User: The target is bacterial ribonuclease H: MKSVKLFSDGSCLGNPGAGGWAYILQYGDAIKKASGAEAMTTNNQMELTAAIMGLSALKQPCRVELFTDSEYVVKAISSWLAKWVATDFKGKKNADLWRRYLAAAAPHEIKASWVKGHAGHPQNEECDAMARAAAEAIKG
The starting binder is a nanobody: EVQLVESGGGLVQPGRSLTLSCAASGFDFRVAAMGWYRQAPGKQRELVAAIMHENKAYADSVKGRFTISRDNAKNSIYLQMNSLRPEDTALYYCAAVIFRIYELYWGQGTQVTVSS

In silico complex, binder last:
């Protein structure tokens, strides 16, 4: 099983408002980057979408180390999701996105690691810039 | 074919312990959320404990008394139930949500009765 690093970030110009997501996948010297935008979204939705899109780009089961500055994403993956799934997300936002995350993550072994935003983590800073650029572009 | 088979239920005195087992087949449960639910007569089925990878969750009524665990080699989950009380009396179900298809599967249930 290949070990890959997934860096992800989301950005939203209002909350809610125009938003963008971005990821960087890294396997040795191989790098894949992507970004996208949503016209009306939230910070948490873009942070989660970035992770979903990055995992969905993997073509085989991997050991994935996910790096994000989203405490929401990290805490849910590391702690909260077991109960949320077991209670069918009763009283929780973004159930449909989390179901998409679970489907995308299913073939992989995921370890989520929180990184402090704007603290000199090059790949996450690049993801932030990509996500922000996507959000700005769709804002018009 | 997905199957969940519970075992380990029975009649026990208050204060004693039981271990429930659930053997899963037809899927790799590393790609699923697994859990124990219970239903007492006349009540709705409620979550007791859930496990997903290393993440565990418990109902408030069982925290500190019940422990969920798993054995990936045996494709099984367990519920260690300590300090049992009469209100723990219920039919206990093993359940799974398989992430790729997001469908909920249930076992047949195993009865736990806590009585003097």
């Amino acid at each position: 099983m290949k070990s890959v690093k997934l860096f992800s970030d989301g950005s939203c110009l209002g909350n809610p408002g125009a938003g963008g997501w971005a990821y960087i996948l890294q396997y040795g010297d191989a790098i894949k980057k992507a970004s996208g935008a949503e016209a009306m979204t939230t910070n948490n939705q873009m942070e989660l979408t970035a992770a979903i899109m990055g995992l969905s780009a993997l073509k085989q089961p991997c050991r994935v180390e996910l790096f994000t500055d989203s405490e929401y994403v990290v805490k849910a993956i590391s702690s909260w999701l077991a109960k949320w799934v077991a209670t069918d997300f009763k009283g929780k936002k973004n159930a449909d996105l989390w179901r998409r995350y679970l489907a995308a993550a299913a073939p992989h072994e995921i370890k989520a690691s929180w990184v402090k935003g704007h603290a000199g983590h090059p790949q996450n800073e690049e993801c932030d810039a990509m996500a922000r650029a996507a959000a700005e572009a769709i804002k018009g | 074919e997905v199957q969940l088979v519970e075992s380990g239920g029975g009649l026990v005195q208050p204060g004693r312990s039981l271990t429930l087992s659930c053997a899963a087949s037809g899927f790799d449960f590393r790609v699923a959320a697994m859990g124990w639910y219970r239903q007492a007569p006349g009540k709705q089925r409620e979550l007791v404990a859930a496990i997903m990878h290393e993440n565990k969750a418990y109902a408030d009524s069982v925290k500190g008394r019940f422990t969920i665990s798993r054995d990936n080699a045996k494709n099984s989950i367990y519920l260690q139930m300590n300090s049992l009380r009469p209100e723990d009396t219920a039919l206990y179900y093993c359940a799974a949500v398989i992430f790729r298809i997001y469908e909920l599967y249930w076992g047949q249930g195993t009865q736990v009765t806590v009585s003097s």
Where do they meet?

Reply: The site is mostly helical, spanning target A76 to T87, the loop residues D88 and F89, and a second helical patch at R99, L102, A103 and A106. The nanobody meets it with all three CDR loops and part of its framework. Numbering is sequential along each chain, with no antibody scheme. Every structure and binding effect here is a computed prediction, not a measurement.

User: What happens when the first step combines V31I in CDR1 with F99D in CDR3?

Reply: The pair is predicted to bind far more weakly than the start, which remains the running best. Originally, binder V31 touches target A106, and binder F99 lies against target L102 and A106. The variant cannot be placed reliably. A charge on this nonpolar patch is a plausible cause, but neither mutation is isolated.

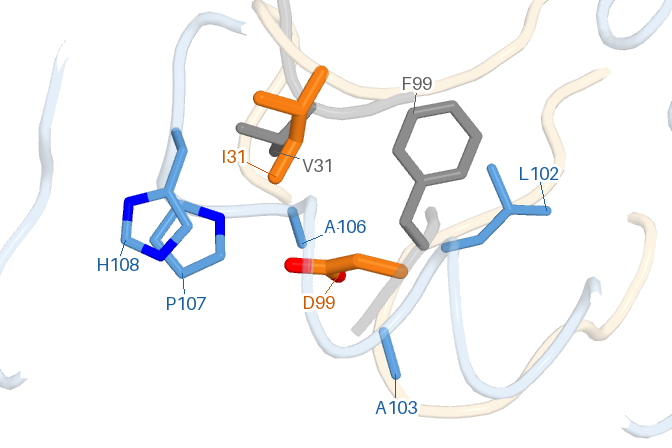
V31I and F99D near target L102, A103, A106, P107 and H108, with old side chains gray, new ones orange and target residues blue. In every panel, a dashed line is a polar contact in that particular model; the text goes by what most predictions agree on, which may be fewer bonds.

User: What about F99N alone?

Reply: It is predicted to bind far worse and is dropped. The ring that covers target L102 and A106 is gone, and no dependable arrangement emerges. Asparagine is neutral, so losing hydrophobic surface here seems damaging even without a charge.

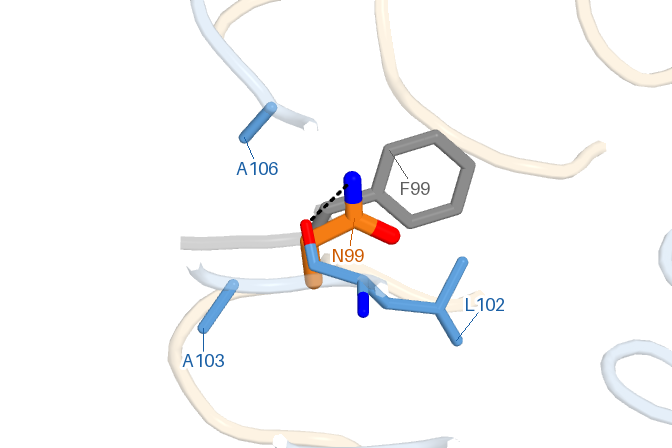
F99N beside target L102, A103 and A106.

User: And N55Q in CDR2?

Reply: This variant is predicted to bind far more tightly and becomes the running best. Asparagine touches only target S78, hydrogen bonding to its backbone. Glutamine bonds to the backbone of target I77, W80, L81 and A82 while resting against S78, S79 and A82. Its extra methylene probably brings the amide within reach of those backbone groups.

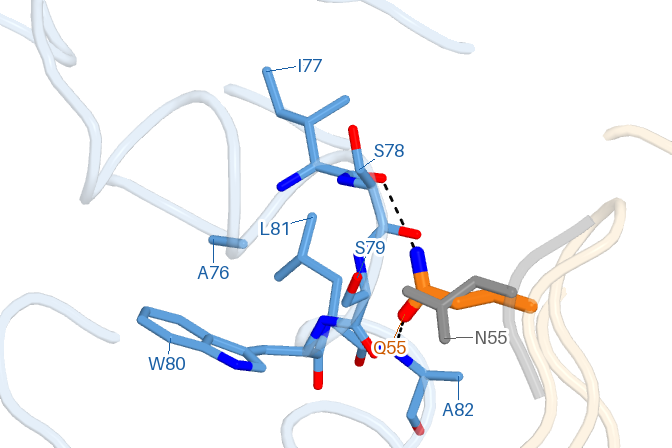
N55Q with target A76 through A82.

User: How does V31M fare?

Reply: It is predicted to bind about as well as the running best, so valine stays. Methionine keeps the contact with target A106 and extends to P107, but the added reach apparently offers little.

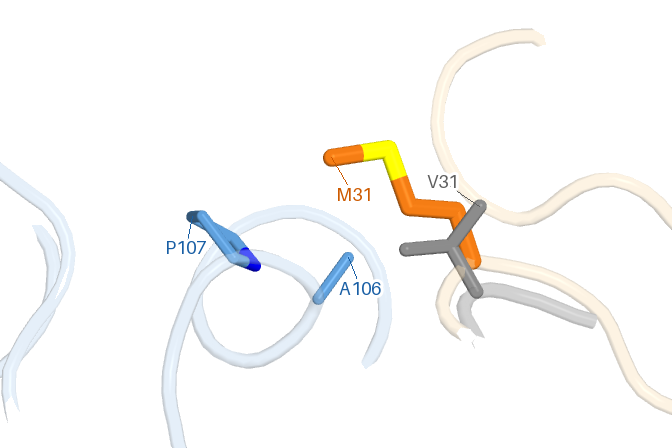
V31M next to target A106 and P107.

User: What does A57E do in CDR2?

Reply: The nanobody is predicted to bind more weakly, and alanine is kept. Alanine sits against target K83. Glutamate also touches target A82, but forms no salt bridge with the lysine, and binder Q55 loses its hydrogen bond to the backbone of target L81. The larger side chain may be disturbing its neighbor.

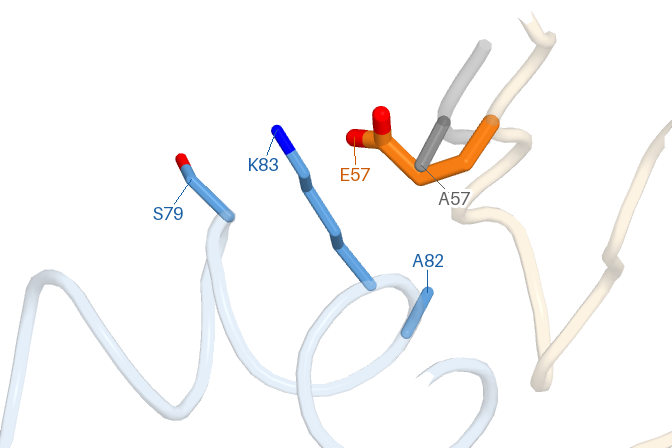
A57E alongside target S79, A82 and K83.

User: Suppose a step pairs M52F in CDR2 with R100W in CDR3?

Reply: That design is predicted to bind far worse and is set aside. In the running best, binder M52 nestles against target L81, A82 and L102, while binder R100 has no lasting contact. The variant's placement is too uncertain to read. A rigid ring may not fit where flexible methionine does, though the tryptophan could also be responsible.

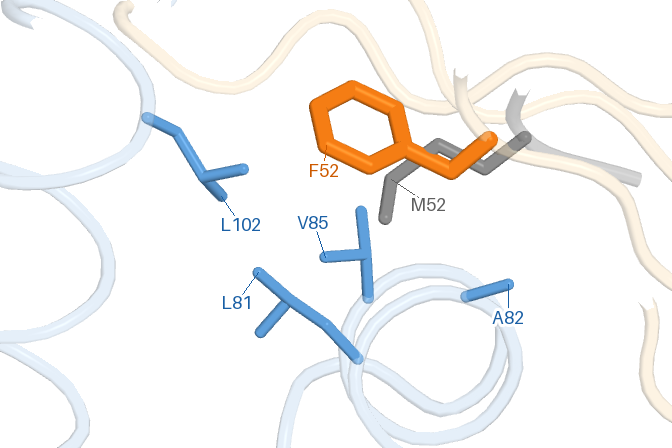
M52F among target L81, A82, V85 and L102.

User: What about A33K in CDR1 together with Q55I?

Reply: Together they are predicted to bind far more weakly, so neither carries forward. Binder A33 normally touches target V85, and lysine would bring bulk and charge to that nonpolar spot. Isoleucine removes the amide that binder Q55 offers the target backbone. With no trustworthy complex and both mutations present, their effects cannot be separated.

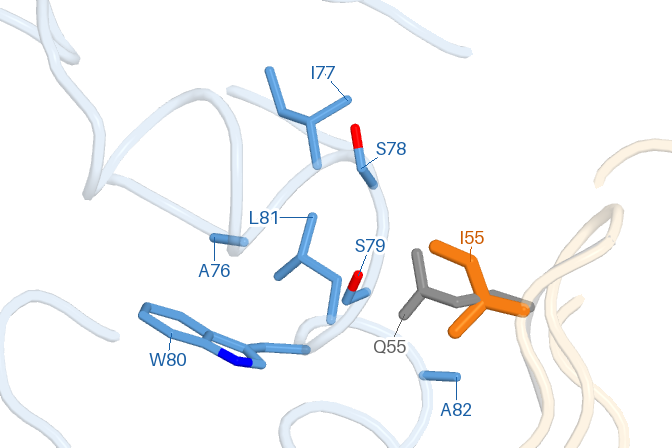
Q55I, with the variant overlaid on the earlier design's pose, beside target A76 through A82.

User: How does Y58D in CDR2 compare?

Reply: Predicted binding is about the same, and tyrosine stays. Either side chain only grazes target K83, which suggests a peripheral position. Binder Q55 stops resting against target S78, at no evident cost.

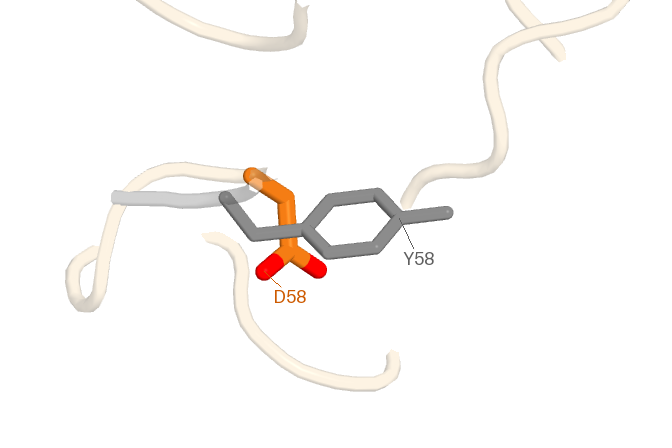
Y58D, with no target residue near enough to draw.

User: And Y58L at the same position?

Reply: With leucine, the nanobody is predicted to bind worse, so the running best stands. The faint contact with target K83 disappears. So marginal a contact does not really explain why leucine costs something when aspartate does not.

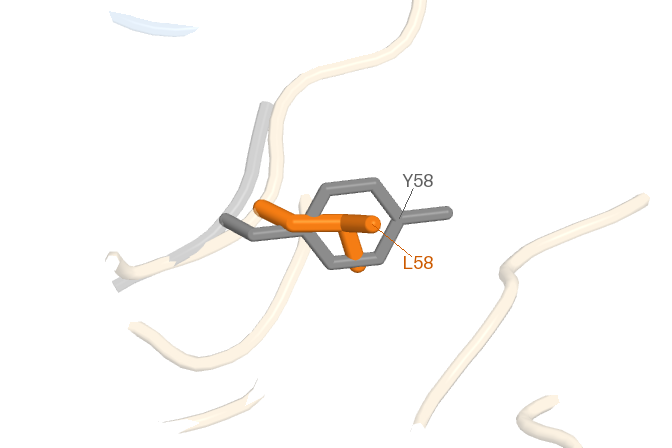
Y58L, with no target residue within drawing range.

User: What comes of Y102H in CDR3?

Reply: It is predicted to bind more weakly and is not kept. Binder Y102 leans on target R99, and histidine retains that contact while adding a hydrogen bond to the same residue's backbone. Perhaps the smaller, more polar ring covers this surface less well. An added hydrogen bond does not guarantee a gain.

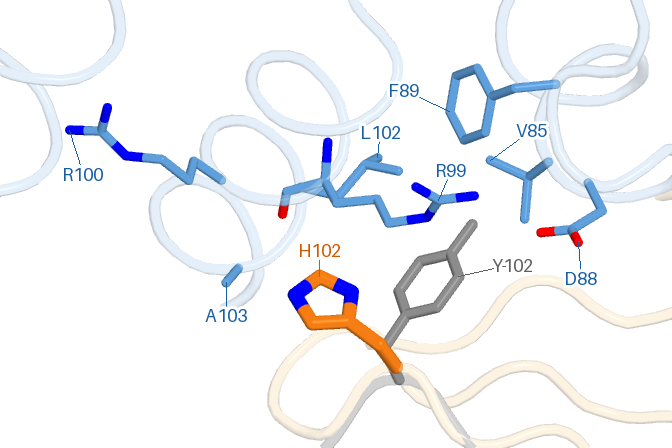
Y102H amid target V85, D88, F89, R99, R100, L102 and A103.

User: What does Q55W give?

Reply: It gives a design predicted to bind far worse, so glutamine remains. No reliable binding geometry is found. The bulky indole probably cannot fit where glutamine tucks against the target backbone between I77 and A82.

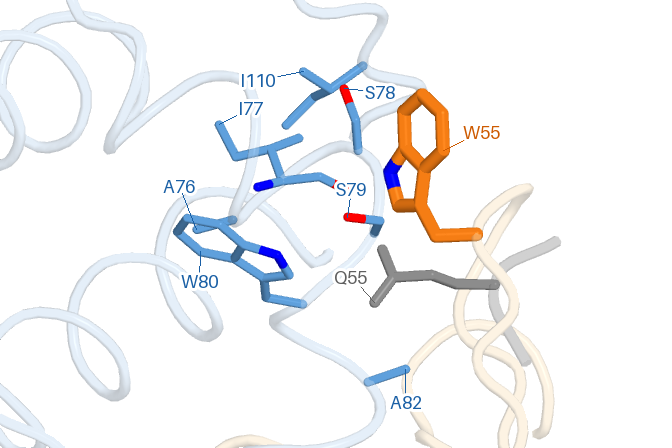
Q55W near target A76 through W80, A82 and I110.

User: And A33L?

Reply: Leucine here is predicted to bind better and joins N55Q in the running best. Alanine reaches only target V85, whereas leucine spans A82, V85 and A86. These lie on one face of a helix, and a larger nonpolar side chain likely fills the space above them.

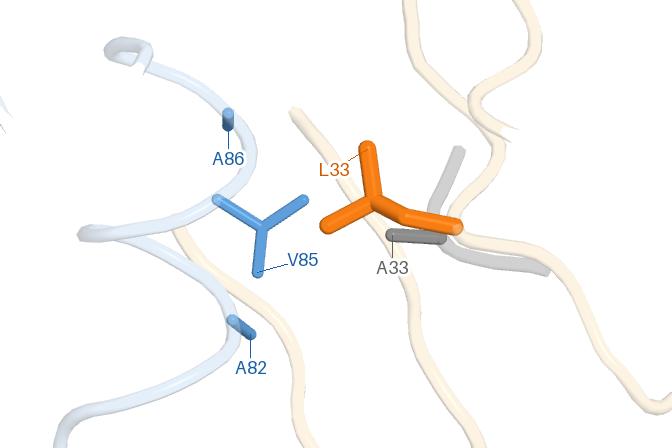
A33L facing target A82, V85 and A86.

User: How does the step with A57F turn out?

Reply: The variant is predicted to bind more weakly, and alanine again stays. Phenylalanine meets target K83, as alanine does, and gains no new partner. Taken with A57E, this suggests a preference for a small side chain.

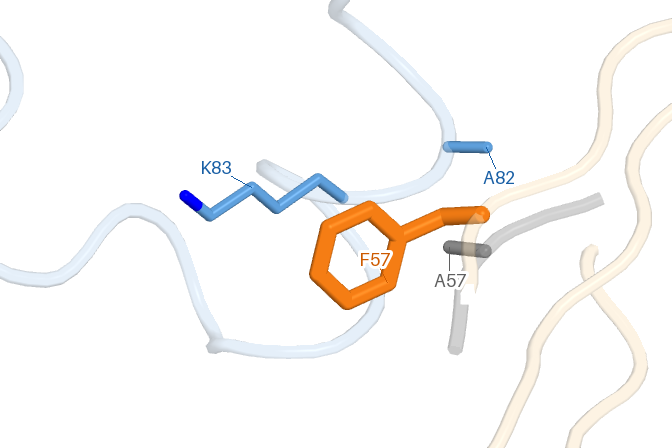
A57F by target A82 and K83.

User: What about M52L?

Reply: It is predicted to bind about equally well, so methionine is retained. Leucine holds on to target L81 and A82 but loses L102. Meanwhile, binder Q55 picks up a bond to the backbone of target W80, which the current running best lacks, and binder F99 reaches target V85. These shifts may offset one another.

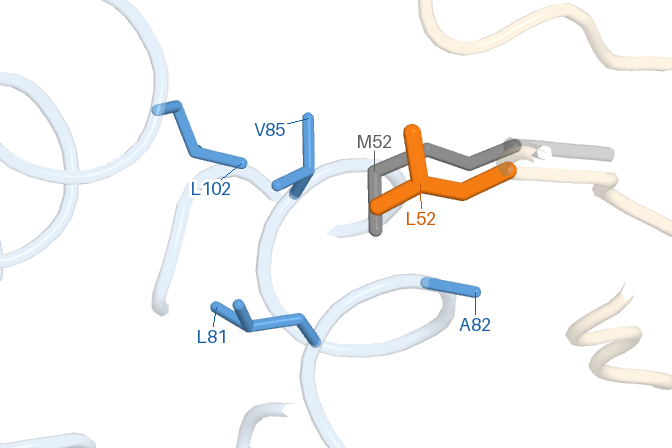
M52L with target L81, A82, V85 and L102.

User: And V97I in CDR3?

Reply: Predicted binding is essentially unchanged, and valine stays. Valine rests against target V85, while isoleucine only brushes it. The extra carbon seems to add no useful packing.

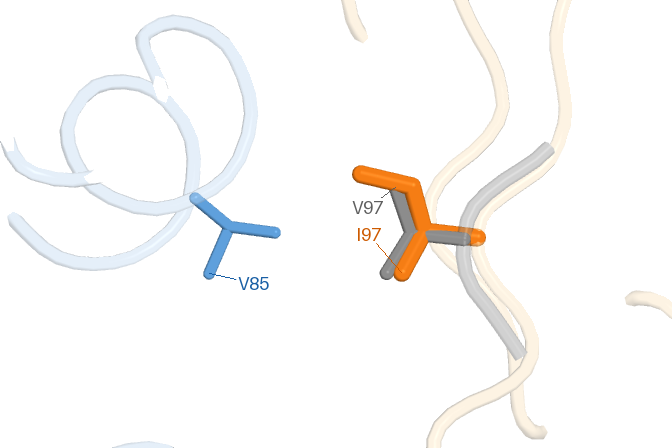
V97I opposite target V85.

User: What happens with F99L and L104R, both in CDR3?

Reply: The pair is predicted to bind more tightly, and both mutations enter the running best. By now binder F99 touches only target L102, and leucine preserves that nonpolar contact. Binder L104 has no steady partner, but arginine forms a salt bridge with target D88 and a hydrogen bond to the backbone of target V85. Binder Y102 also gains a hydrogen bond to target D88 and contacts with target F89 and L102. The polar network around D88 is a plausible source of the gain, though neither mutation can be credited alone.

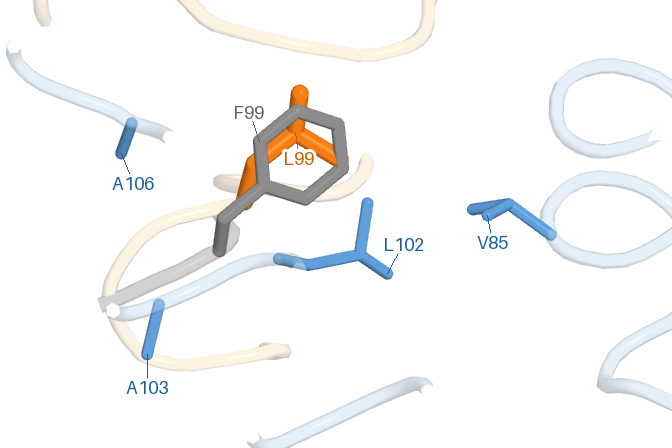
F99L near target V85, L102, A103 and A106.

User: What is the effect of Y102W?

Reply: This design is predicted to bind worse, so tyrosine is kept. Tryptophan still touches target F89, R99 and L102 and adds V85, but the hydrogen bond to target D88 goes, as does binder R104's salt bridge. Binder L99 loses target L102 and binder Q55 loses its packing against target S78, while binder M52 and A57 gain target L102 and A82, respectively. The new packing apparently cannot make up for the disruption around D88.

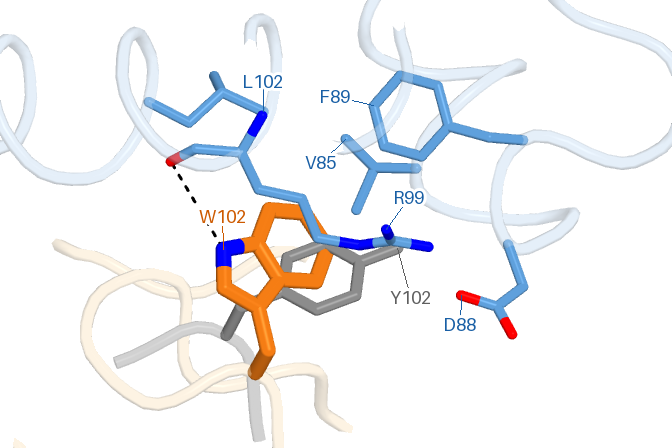
Y102W among target V85, D88, F89, R99 and L102.

User: And Q55V?

Reply: It is predicted to bind about as tightly, leaving the running best unchanged. Valine gives up glutamine's backbone bonds and the contact with target S78, but still touches S79 and A82. Elsewhere, the backbone of binder Y58 bonds to target K83, and binder R104 bonds to the backbone of target A86. These may compensate, so the amide appears dispensable in this background.

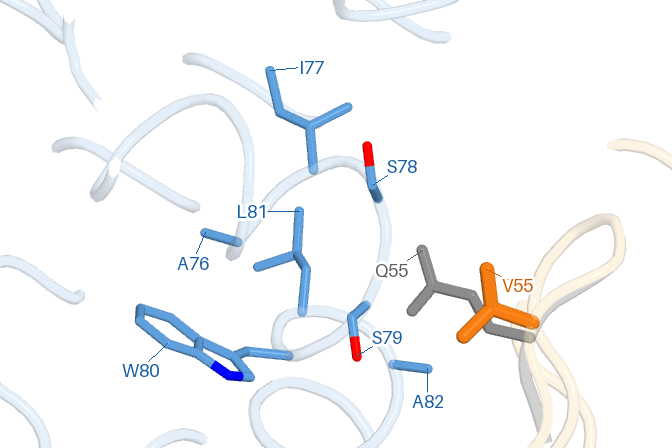
Q55V alongside target A76 through A82.

User: Which design comes out best overall?

Reply: The one carrying A33L, N55Q, F99L and L104R, which has a confidently modelled interface and is predicted to bind far more tightly than the start.
Its sequence is: EVQLVESGGGLVQPGRSLTLSCAASGFDFRVALMGWYRQAPGKQRELVAAIMHEQKAYADSVKGRFTISRDNAKNSIYLQMNSLRPEDTALYYCAAVILRIYERYWGQGTQVTVSS

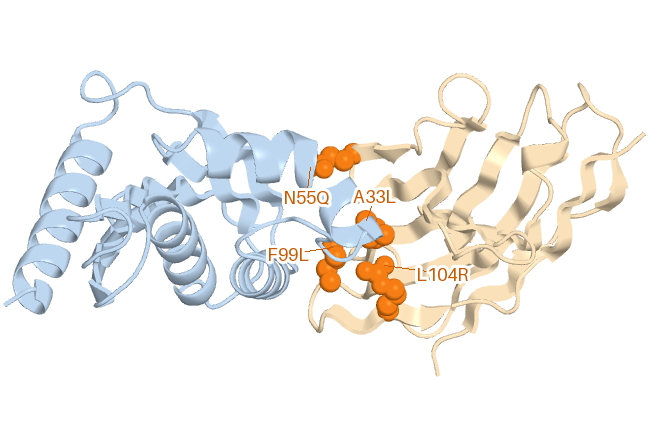
The whole final complex, with the target pale blue, the binder pale orange and side chains that differ from the start as orange spheres.

User: So what does this target want from a binder?

Reply: The predictions favor nonpolar cover for its helices, with well-placed polar groups alongside. Leucine at binder 33 spans target A82, V85 and A86. It is supported by binder V97 on target V85, and by framework L47 and Y37, which respectively touch target A86 and hydrogen bond to its backbone. Binder 52 suits methionine or leucine against target L81 and A82, and binder 99 needs a hydrophobic side chain against target L102.

Among the polar contacts, the predictions favor glutamine over asparagine at binder 55, where it reaches the target backbone, although valine does about as well in the final background. They also favor binder Y102 and R104 together around target D88, and a small alanine at binder 57 beside target K83.

On the binder, they disfavor small polar residues at 99, tryptophan at 55, glutamate or phenylalanine at 57, leucine at 58, and histidine or tryptophan at 102. Lysine at 33 and phenylalanine at 52 are also suspect, though each appears only alongside another mutation.